How does a small protein grip a surface where greasy methionines, alanines and prolines are mixed with charged side chains and polar backbone? Covering the greasy parts frees water, but every polar group buried along the way needs a new partner.

That is the problem posed by this site on a bacterial FMN hydroxy acid dehydrogenase domain-containing protein. All the structures and binding effects described here are computed, not measured.

Target sequence: MAARPGPDELASIVSLHEFEAPGRARMAGPAWDYVAGGSWDEITLAENDNAWREFRFAPRVLTDIRTVDVSGSFLGRRSALPIAIAPMAVMAMAHPDAEGAVARAAAAAGIPYCASTSASTSIEGVAEAAPEADLLFQLYLTRDLEYTRSLVDRAVAAGYRAIVLTVDLPVLGYRERDRRSGFALPPMPNVEPAAGAARGRYAGLEDQRAMGLTWADLATIRSWSPLPLVLKGILAPADARLAVEHGVDGIVVSNHGARQLDRSLATAHALPDVVAAVDGRLEVWVDGGIRRGLDVAVALALGASGVLVGRPFYWALAAAGQAGVERAIAILREELELTLPLLGCASIAHLNRELFQRRHDGE

Starting minibinder, 70 residues: SVFDLQLNSEQMYMLFMLQFDFPEAFKKLQDGEMSEEEFAEFIQEKAEENPDDEELQEYADFFTELYENQ

Modelled complex:
Amino acid sequence: MAARPGPDELASIVSLHEFEAPGRARMAGPAWDYVAGGSWDEITLAENDNAWREFRFAPRVLTDIRTVDVSGSFLGRRSALPIAIAPMAVMAMAHPDAEGAVARAAAAAGIPYCASTSASTSIEGVAEAAPEADLLFQLYLTRDLEYTRSLVDRAVAAGYRAIVLTVDLPVLGYRERDRRSGFALPPMPNVEPAAGAARGRYAGLEDQRAMGLTWADLATIRSWSPLPLVLKGILAPADARLAVEHGVDGIVVSNHGARQLDRSLATAHALPDVVAAVDGRLEVWVDGGIRRGLDVAVALALGASGVLVGRPFYWALAAAGQAGVERAIAILREELELTLPLLGCASIAHLNRELFQRRHDGE
Amino acid sequence: SVFDLQLNSEQMYMLFMLQFDFPEAFKKLQDGEMSEEEFAEFIQEKAEENPDDEELQEYADFFTELYENQ
Repeated sequence: MAARPGPDELASIVSLHEFEAPGRARMAGPAWDYVAGGSWDEITLAENDNAWREFRFAPRVLTDIRTVDVSGSFLGRRSALPIAIAPMAVMAMAHPDAEGAVARAAAAAGIPYCASTSASTSIEGVAEAAPEADLLFQLYLTRDLEYTRSLVDRAVAAGYRAIVLTVDLPVLGYRERDRRSGFALPPMPNVEPAAGAARGRYAGLEDQRAMGLTWADLATIRSWSPLPLVLKGILAPADARLAVEHGVDGIVVSNHGARQLDRSLATAHALPDVVAAVDGRLEVWVDGGIRRGLDVAVALALGASGVLVGRPFYWALAAAGQAGVERAIAILREELELTLPLLGCASIAHLNRELFQRRHDGE
Repeated sequence: SVFDLQLNSEQMYMLFMLQFDFPEAFKKLQDGEMSEEEFAEFIQEKAEENPDDEELQEYADFFTELYENQ
């Protein structure tokens, strides 16, 4: 197995993309394909990345940029960057320190980490690994509401400060890479399959789906705790308006890393109409294909209040553990610290739609 | 079976790396063509053949302990 990069090799990595090859070199092929893959033809997987590149900036000049502030906020709490680490499954596939390493890196950088129901580290284990971390908990709703509520109770008791309910997994997407490789998720500490049941490809998650979950059920879910509730997986403006009507605290414009319905909108394409539908009445976050400080700037200028970043932190964890994740965060910070003044912006509050246009819109 | 155990993150990593290093033997283990005892002997032999490979020594030790403790 290839040696992990040392401090000098990590310092020579200057973009998130550069973590991909060393990260891949340290993961089993099926596990890599589970992380890297999308559904069906992976059209949305490619479009998520490419859609951010459709924007062209018209920077402002002769503005006062002597002091640049790249900090943001998530649910009223300051973050050193307008970036959080996205929920991702079973990070033990990348590195033995897994989600604990990610939480420590996020804490050191002063940004939130959203830990997944499908993490390889228990809810409590993540919090214990990084007592200073700003933790959000990503919840999958199962048919067993008593069990699902128990996860919320555990997250509250462990000090997580928000519930991020994933709403775009009514059924699992058709992930052809997993079917070809024979990939199967291992048992996960927060996920308990029915006693004696055969374990499926996704560790029983496919049998626990809450297919009957509707907007009418949100009042019940909200009653389980006083924590803010964020819905992850909104693409349609109509659903953004329903989120406002139901009084949720935030939404994430997301297509689940292109792992659900292929040919769903790229999140960069969906974001403007969702922002317009929300009209400032709740926080709008976005994920999918964000790789550069430039992409963060576009997302914020389109009206997102923050972004989640996934796969690059998986690559960085695989490549170099906690130090890899820390370097990946530092790269994004450096890029954003350069992007803002080059746009003529002294803070993320100055980012707005007048700074650019999408090239396809100009035709 | 070791595949049914609630593993900590380090143990999960070790099982995935055994699949990476020994894909054919691991497939036989998963498919039931090789017993857990036979697989433990196999990885012990590989660790003995490669005494300078520290990661392989760790994998062999962890799998043997995991198997013996179930």

Each variant makes one mutation in the binder and is compared with the reference, meaning the best design so far.

## Variant 1: M17Q

Q: M17, in the binder's first helix, rests against target M1. Is M17Q predicted to bind worse than the starting design?

A: No, far better, and it becomes the reference. Q17 hydrogen-bonds to the backbone of target R26, which methionine's side chain cannot do. Elsewhere, binder D4 gains a salt bridge with target R199, and binder Q19 meets target A28. The new amide may help seat the whole helix.

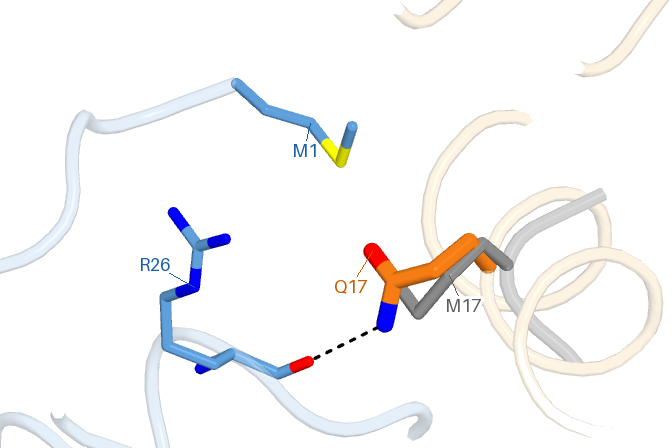
M17Q near target M1 and R26, with the old side chain gray, the new one orange and target residues blue. In every panel, a dashed line is a polar contact in that particular model; only those that persist from model to model count as bonds in the text.

## Variant 2: D4L

Q: Binder D4 makes that salt bridge to target R199 from a loop. What affinity change is expected for D4L?

A: A large decrease, so D4 stays. The variant cannot be placed reliably on the target, leaving its contacts unknown. A likely cause is that uncharged leucine cannot form the salt bridge.

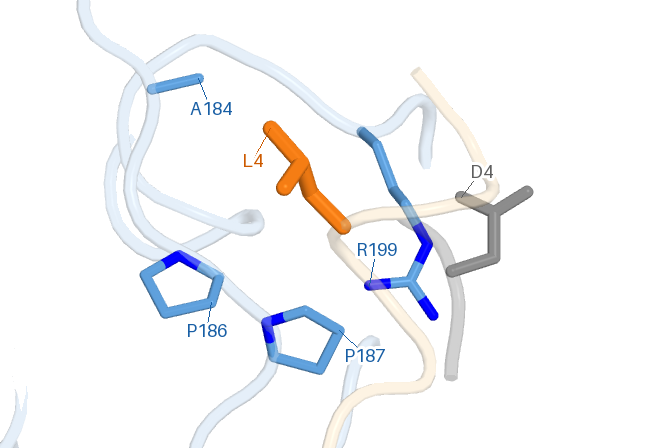
D4L laid onto the earlier design's pose, with target A184, P186, P187 and R199.

## Variant 3: S9P

Q: Early in the first helix, binder S9 hydrogen-bonds to the backbone of target P96. Is predicted binding lower or higher after S9P?

A: Higher, making this the new reference. Proline gives up the hydrogen bond and nestles against target A98 and T121. Its rigid ring, often well tolerated at the start of a helix, may steady the backbone while supplying nonpolar contact.

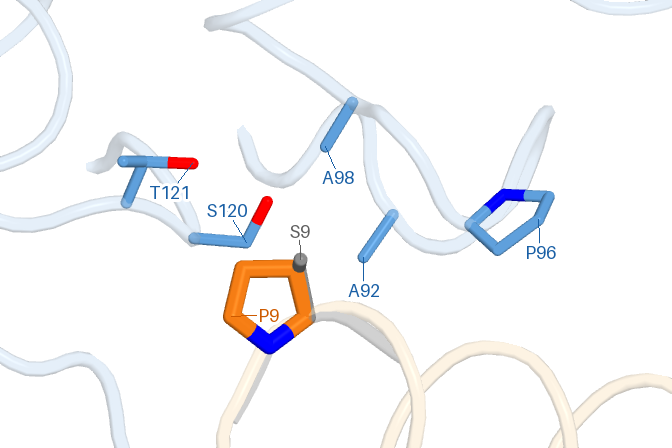
S9P with target A92, P96, A98, S120 and T121.

## Variant 4: L15M

Q: Binder L15, in the first helix, has no lasting contact with the target. Is L15M predicted to bind worse than the reference?

A: No, they're comparable, and L15 stays. Methionine finds no steady partner either. Binder Q17 loses its hydrogen bond to target R26, and the contacts don't explain why that carries no evident cost.

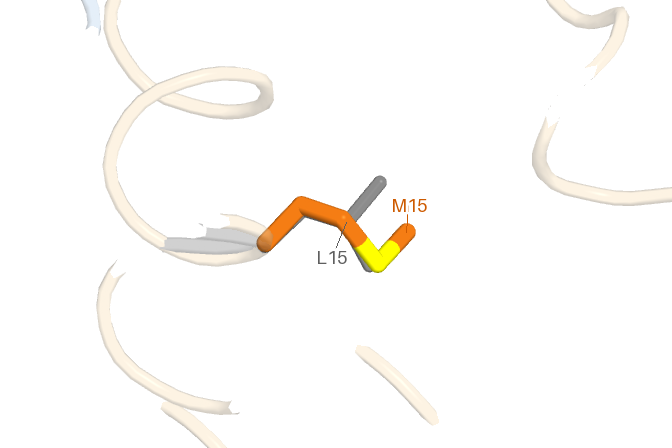
L15M, with no target residue close enough to draw.

## Variant 5: P9T

Q: Binder P9 sits against target A98 and T121. How is affinity expected to change with P9T?

A: It decreases, so proline remains. Threonine touches target A92, A98 and S120 and restores the backbone hydrogen bond to target P96, while binder F20 loses contact with target R26. Serine and threonine both make that bond and both trail proline, suggesting that shape or rigidity matters more here.

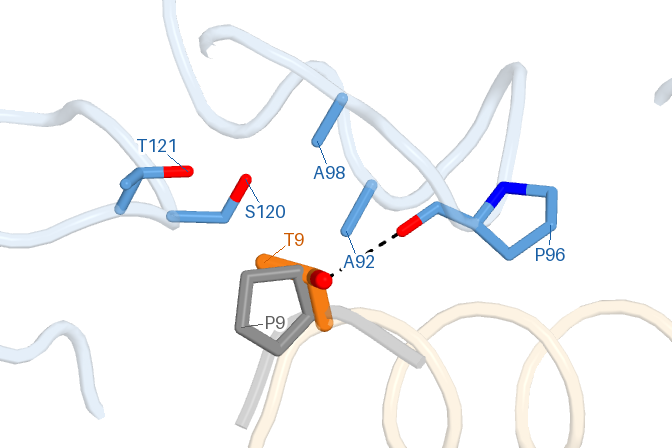
P9T with target A92, P96, A98, S120 and T121.

## Variant 6: F20K

Q: Farther along the first helix, binder F20 lies against target M1, A25, R26, M27 and A28. Is modelled binding lower or higher after F20K?

A: Much higher, and the mutation is carried forward. K20 keeps contact with target R26, M27 and A28 but adds no partner, so contacts alone don't explain the gain. Perhaps lysine suits a partly exposed spot, laying its carbon chain on the target while its charged tip stays in water.

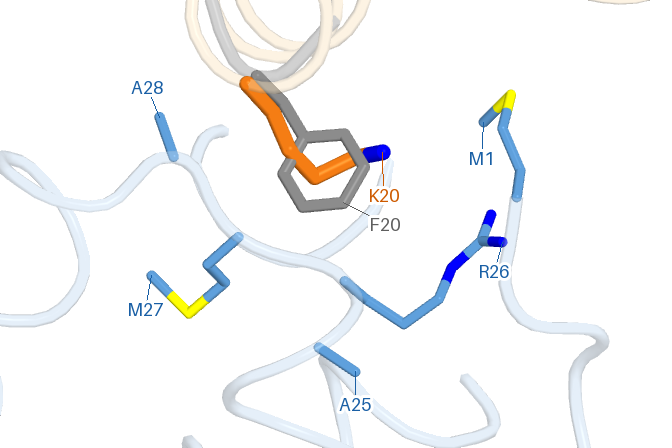
F20K with target M1 and A25 through A28.

## Variant 7: F16G

Q: Binder F16, in the middle of that helix, presses on target A31, M93 and P186. Is G16, from the mutation F16G, predicted to make binding worse?

A: Yes, worse, and F16 is kept. Glycine only grazes target A28. Removing the ring probably uncovers a hydrophobic patch, and glycine may also loosen the helix.

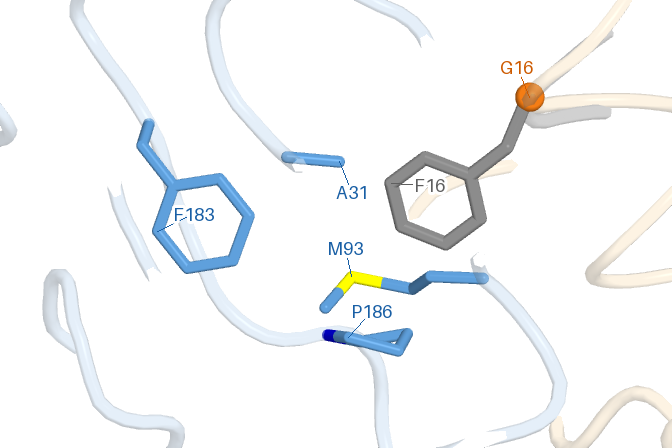
F16G with target A31, M93, F183 and P186.

## Variant 8: L5I

Q: Binder loop residue L5 just brushes target P187. What is the expected affinity change for L5I?

A: None to speak of, so L5 stays. Isoleucine makes the same glancing contact, probably too slight for its different branching to matter.

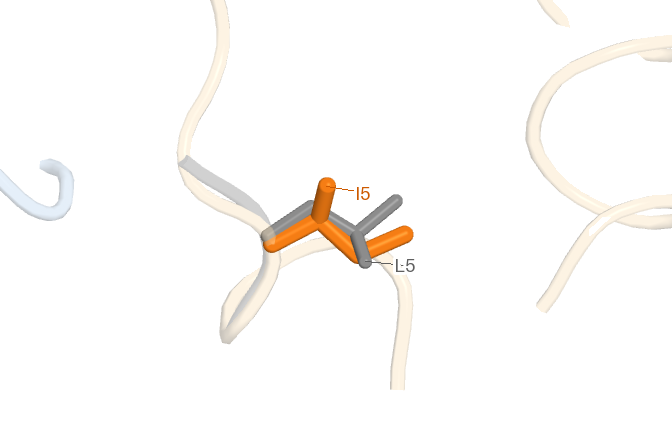
L5I, with no target residue near enough to show.

## Variant 9: F16Y

Q: Binder F16 covers target A31, M93 and P186. Is predicted binding lower or higher after F16Y?

A: Essentially the same, and the reference stands. Tyrosine still contacts target A31 and M93, though no longer P186. The aromatic ring seems to do the work, with no net benefit from a hydroxyl.

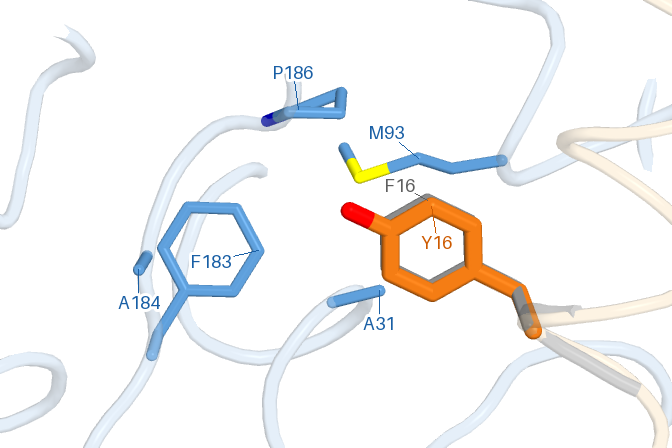
F16Y with target A31, M93, F183, A184 and P186.

## Variant 10: K20T

Q: Binder K20 runs along target R26, M27 and A28. Is K20T predicted to bind worse than the reference?

A: Yes, so lysine stays. Threonine touches target M27 and hydrogen-bonds to the backbone of target A28, but loses target R26. The new bond apparently cannot make up for lysine's reach or charge.

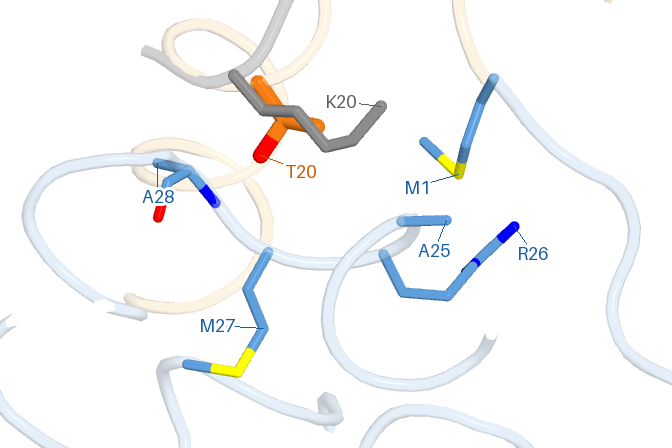
K20T with target M1 and A25 through A28.

## Variant 11: K20R

Q: With binder K20 still against target R26, M27 and A28, what affinity change is expected for K20R?

A: Hardly any, and K20 remains. Arginine keeps those contacts and adds a hydrogen bond to the backbone of target A25. Length and positive charge, shared by lysine and arginine, may be what sets both above phenylalanine and threonine.

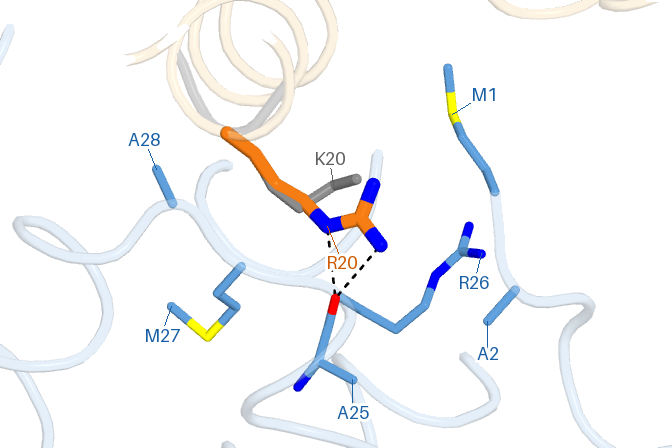
K20R with target M1, A2 and A25 through A28.

## Variant 12: E58A

Q: E58, in the binder's fourth helix, has no consistent target partner. Is computed binding lower or higher after E58A?

A: Neither, so the reference is unchanged. Alanine doesn't engage the target either, as fits a position outside the interface.

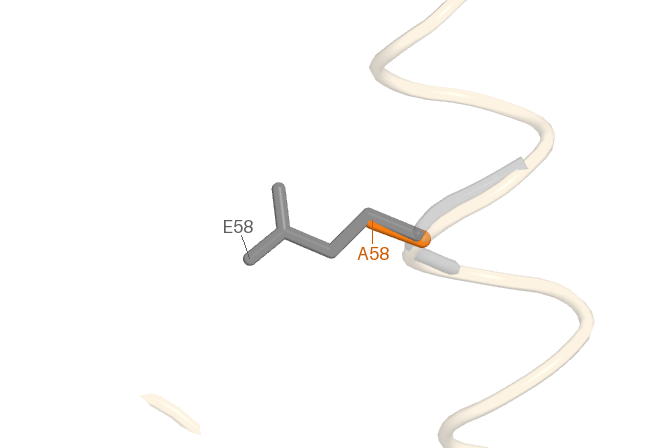
E58A, with no target residue within drawing range.

## Variant 13: D21A

Q: Binder D21, in the first helix, only skims target M1. Is D21A predicted to bind worse than the reference?

A: No, they're about equal, and D21 stays. Alanine skims the same residue, while binder K20 gains a hydrogen bond to the backbone of target A25. As with K20R, that bond brings no apparent advantage.

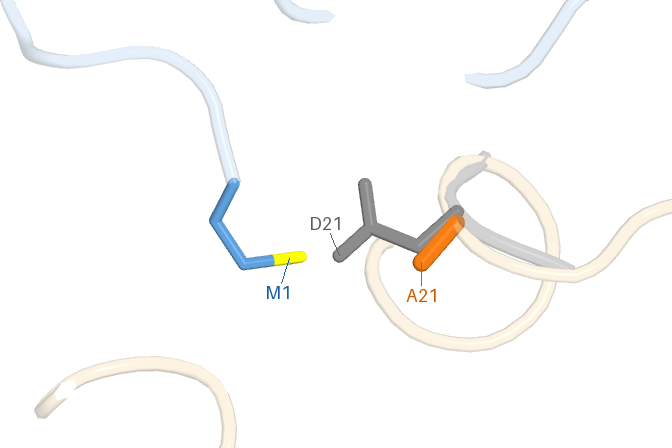
D21A beside target M1.

## Variant 14: Q6M

Q: Binder loop residue Q6 lies along target P187, M188 and P189. What is Q6M expected to do to affinity?

A: Very little, so Q6 is retained. Methionine covers the same stretch, which suggests that a side chain of this size serves whether its end is polar or greasy.

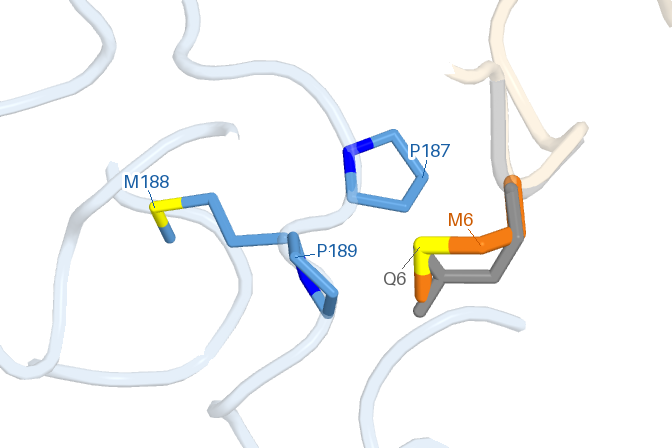
Q6M with target P187, M188 and P189.

## Variant 15: D21N

Q: Binder D21 has only its faint contact with target M1. Is predicted binding lower or higher after D21N?

A: Much the same, and the reference holds. Asparagine touches that methionine just as lightly, so the negative charge appears dispensable here.

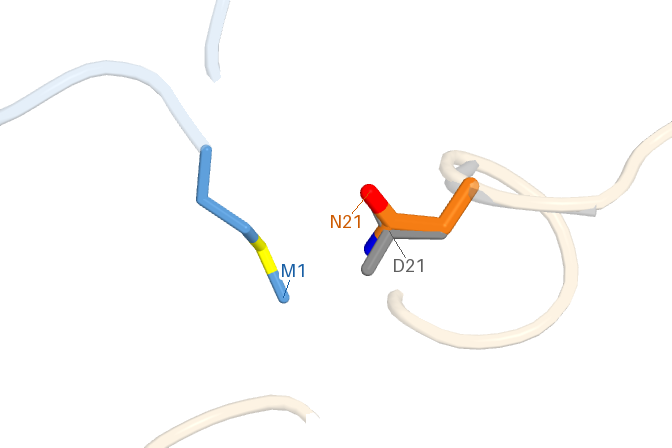
D21N beside target M1.

## Variant 16: E10K

Q: Binder E10, in the first helix, leans on target P96, close to the likewise negative target D97. Is E10K predicted to bind worse than the reference?

A: No, they're comparable, and E10 stays. Lysine keeps the contact with target P96 and removes the pairing of like charges. Water may already screen that repulsion, leaving little to gain.

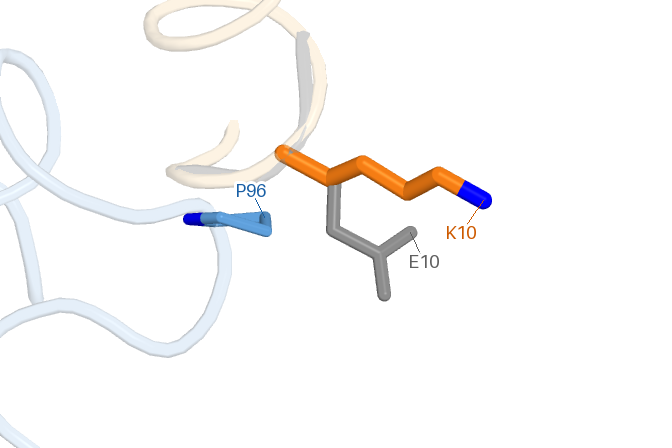
E10K beside target P96.

## What this target wants

The best design overall is M17Q+S9P+F20K. It is predicted to bind far better than the start, with a confidently modelled interface.

Final sequence: SVFDLQLNPEQMYMLFQLQKDFPEAFKKLQDGEMSEEEFAEFIQEKAEENPDDEELQEYADFFTELYENQ

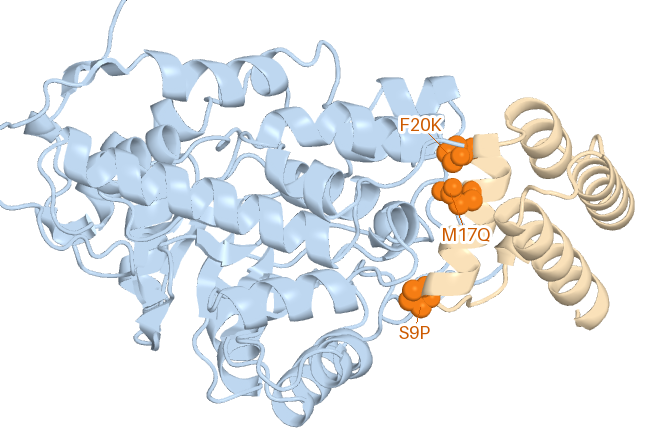
The whole final complex, with the target pale blue, the binder pale orange and side chains that differ from the start as orange spheres.

The predictions favor a binder whose first helix carries most of the interface. They prefer proline at position 9 against target A98 and T121, and an aromatic ring at 16 over target A31 and M93. At 17 they favor glutamine, which can bond to the backbone of target R26, and at 20 a long, positive side chain along target R26 through A28.

Other binder residues complete the modelled surface but are untested: M12 meets target A92 and S120, Y13 hydrogen-bonds to target R4 and lies on target A94 through P96, and Q19 touches target A28 and P30. In the binder's loop, glutamine and methionine serve equally at 6. Aspartate is strongly favored over leucine at 4, although its salt bridge is not among the final design's contacts.

Substitutions at the binder's fringe positions 5, 15, 21 and 58 make little predicted difference, and an extra hydrogen bond is no guarantee of improvement. The predictions argue against leucine at 4, serine or threonine at 9, glycine at 16, methionine at 17, and phenylalanine or threonine at 20.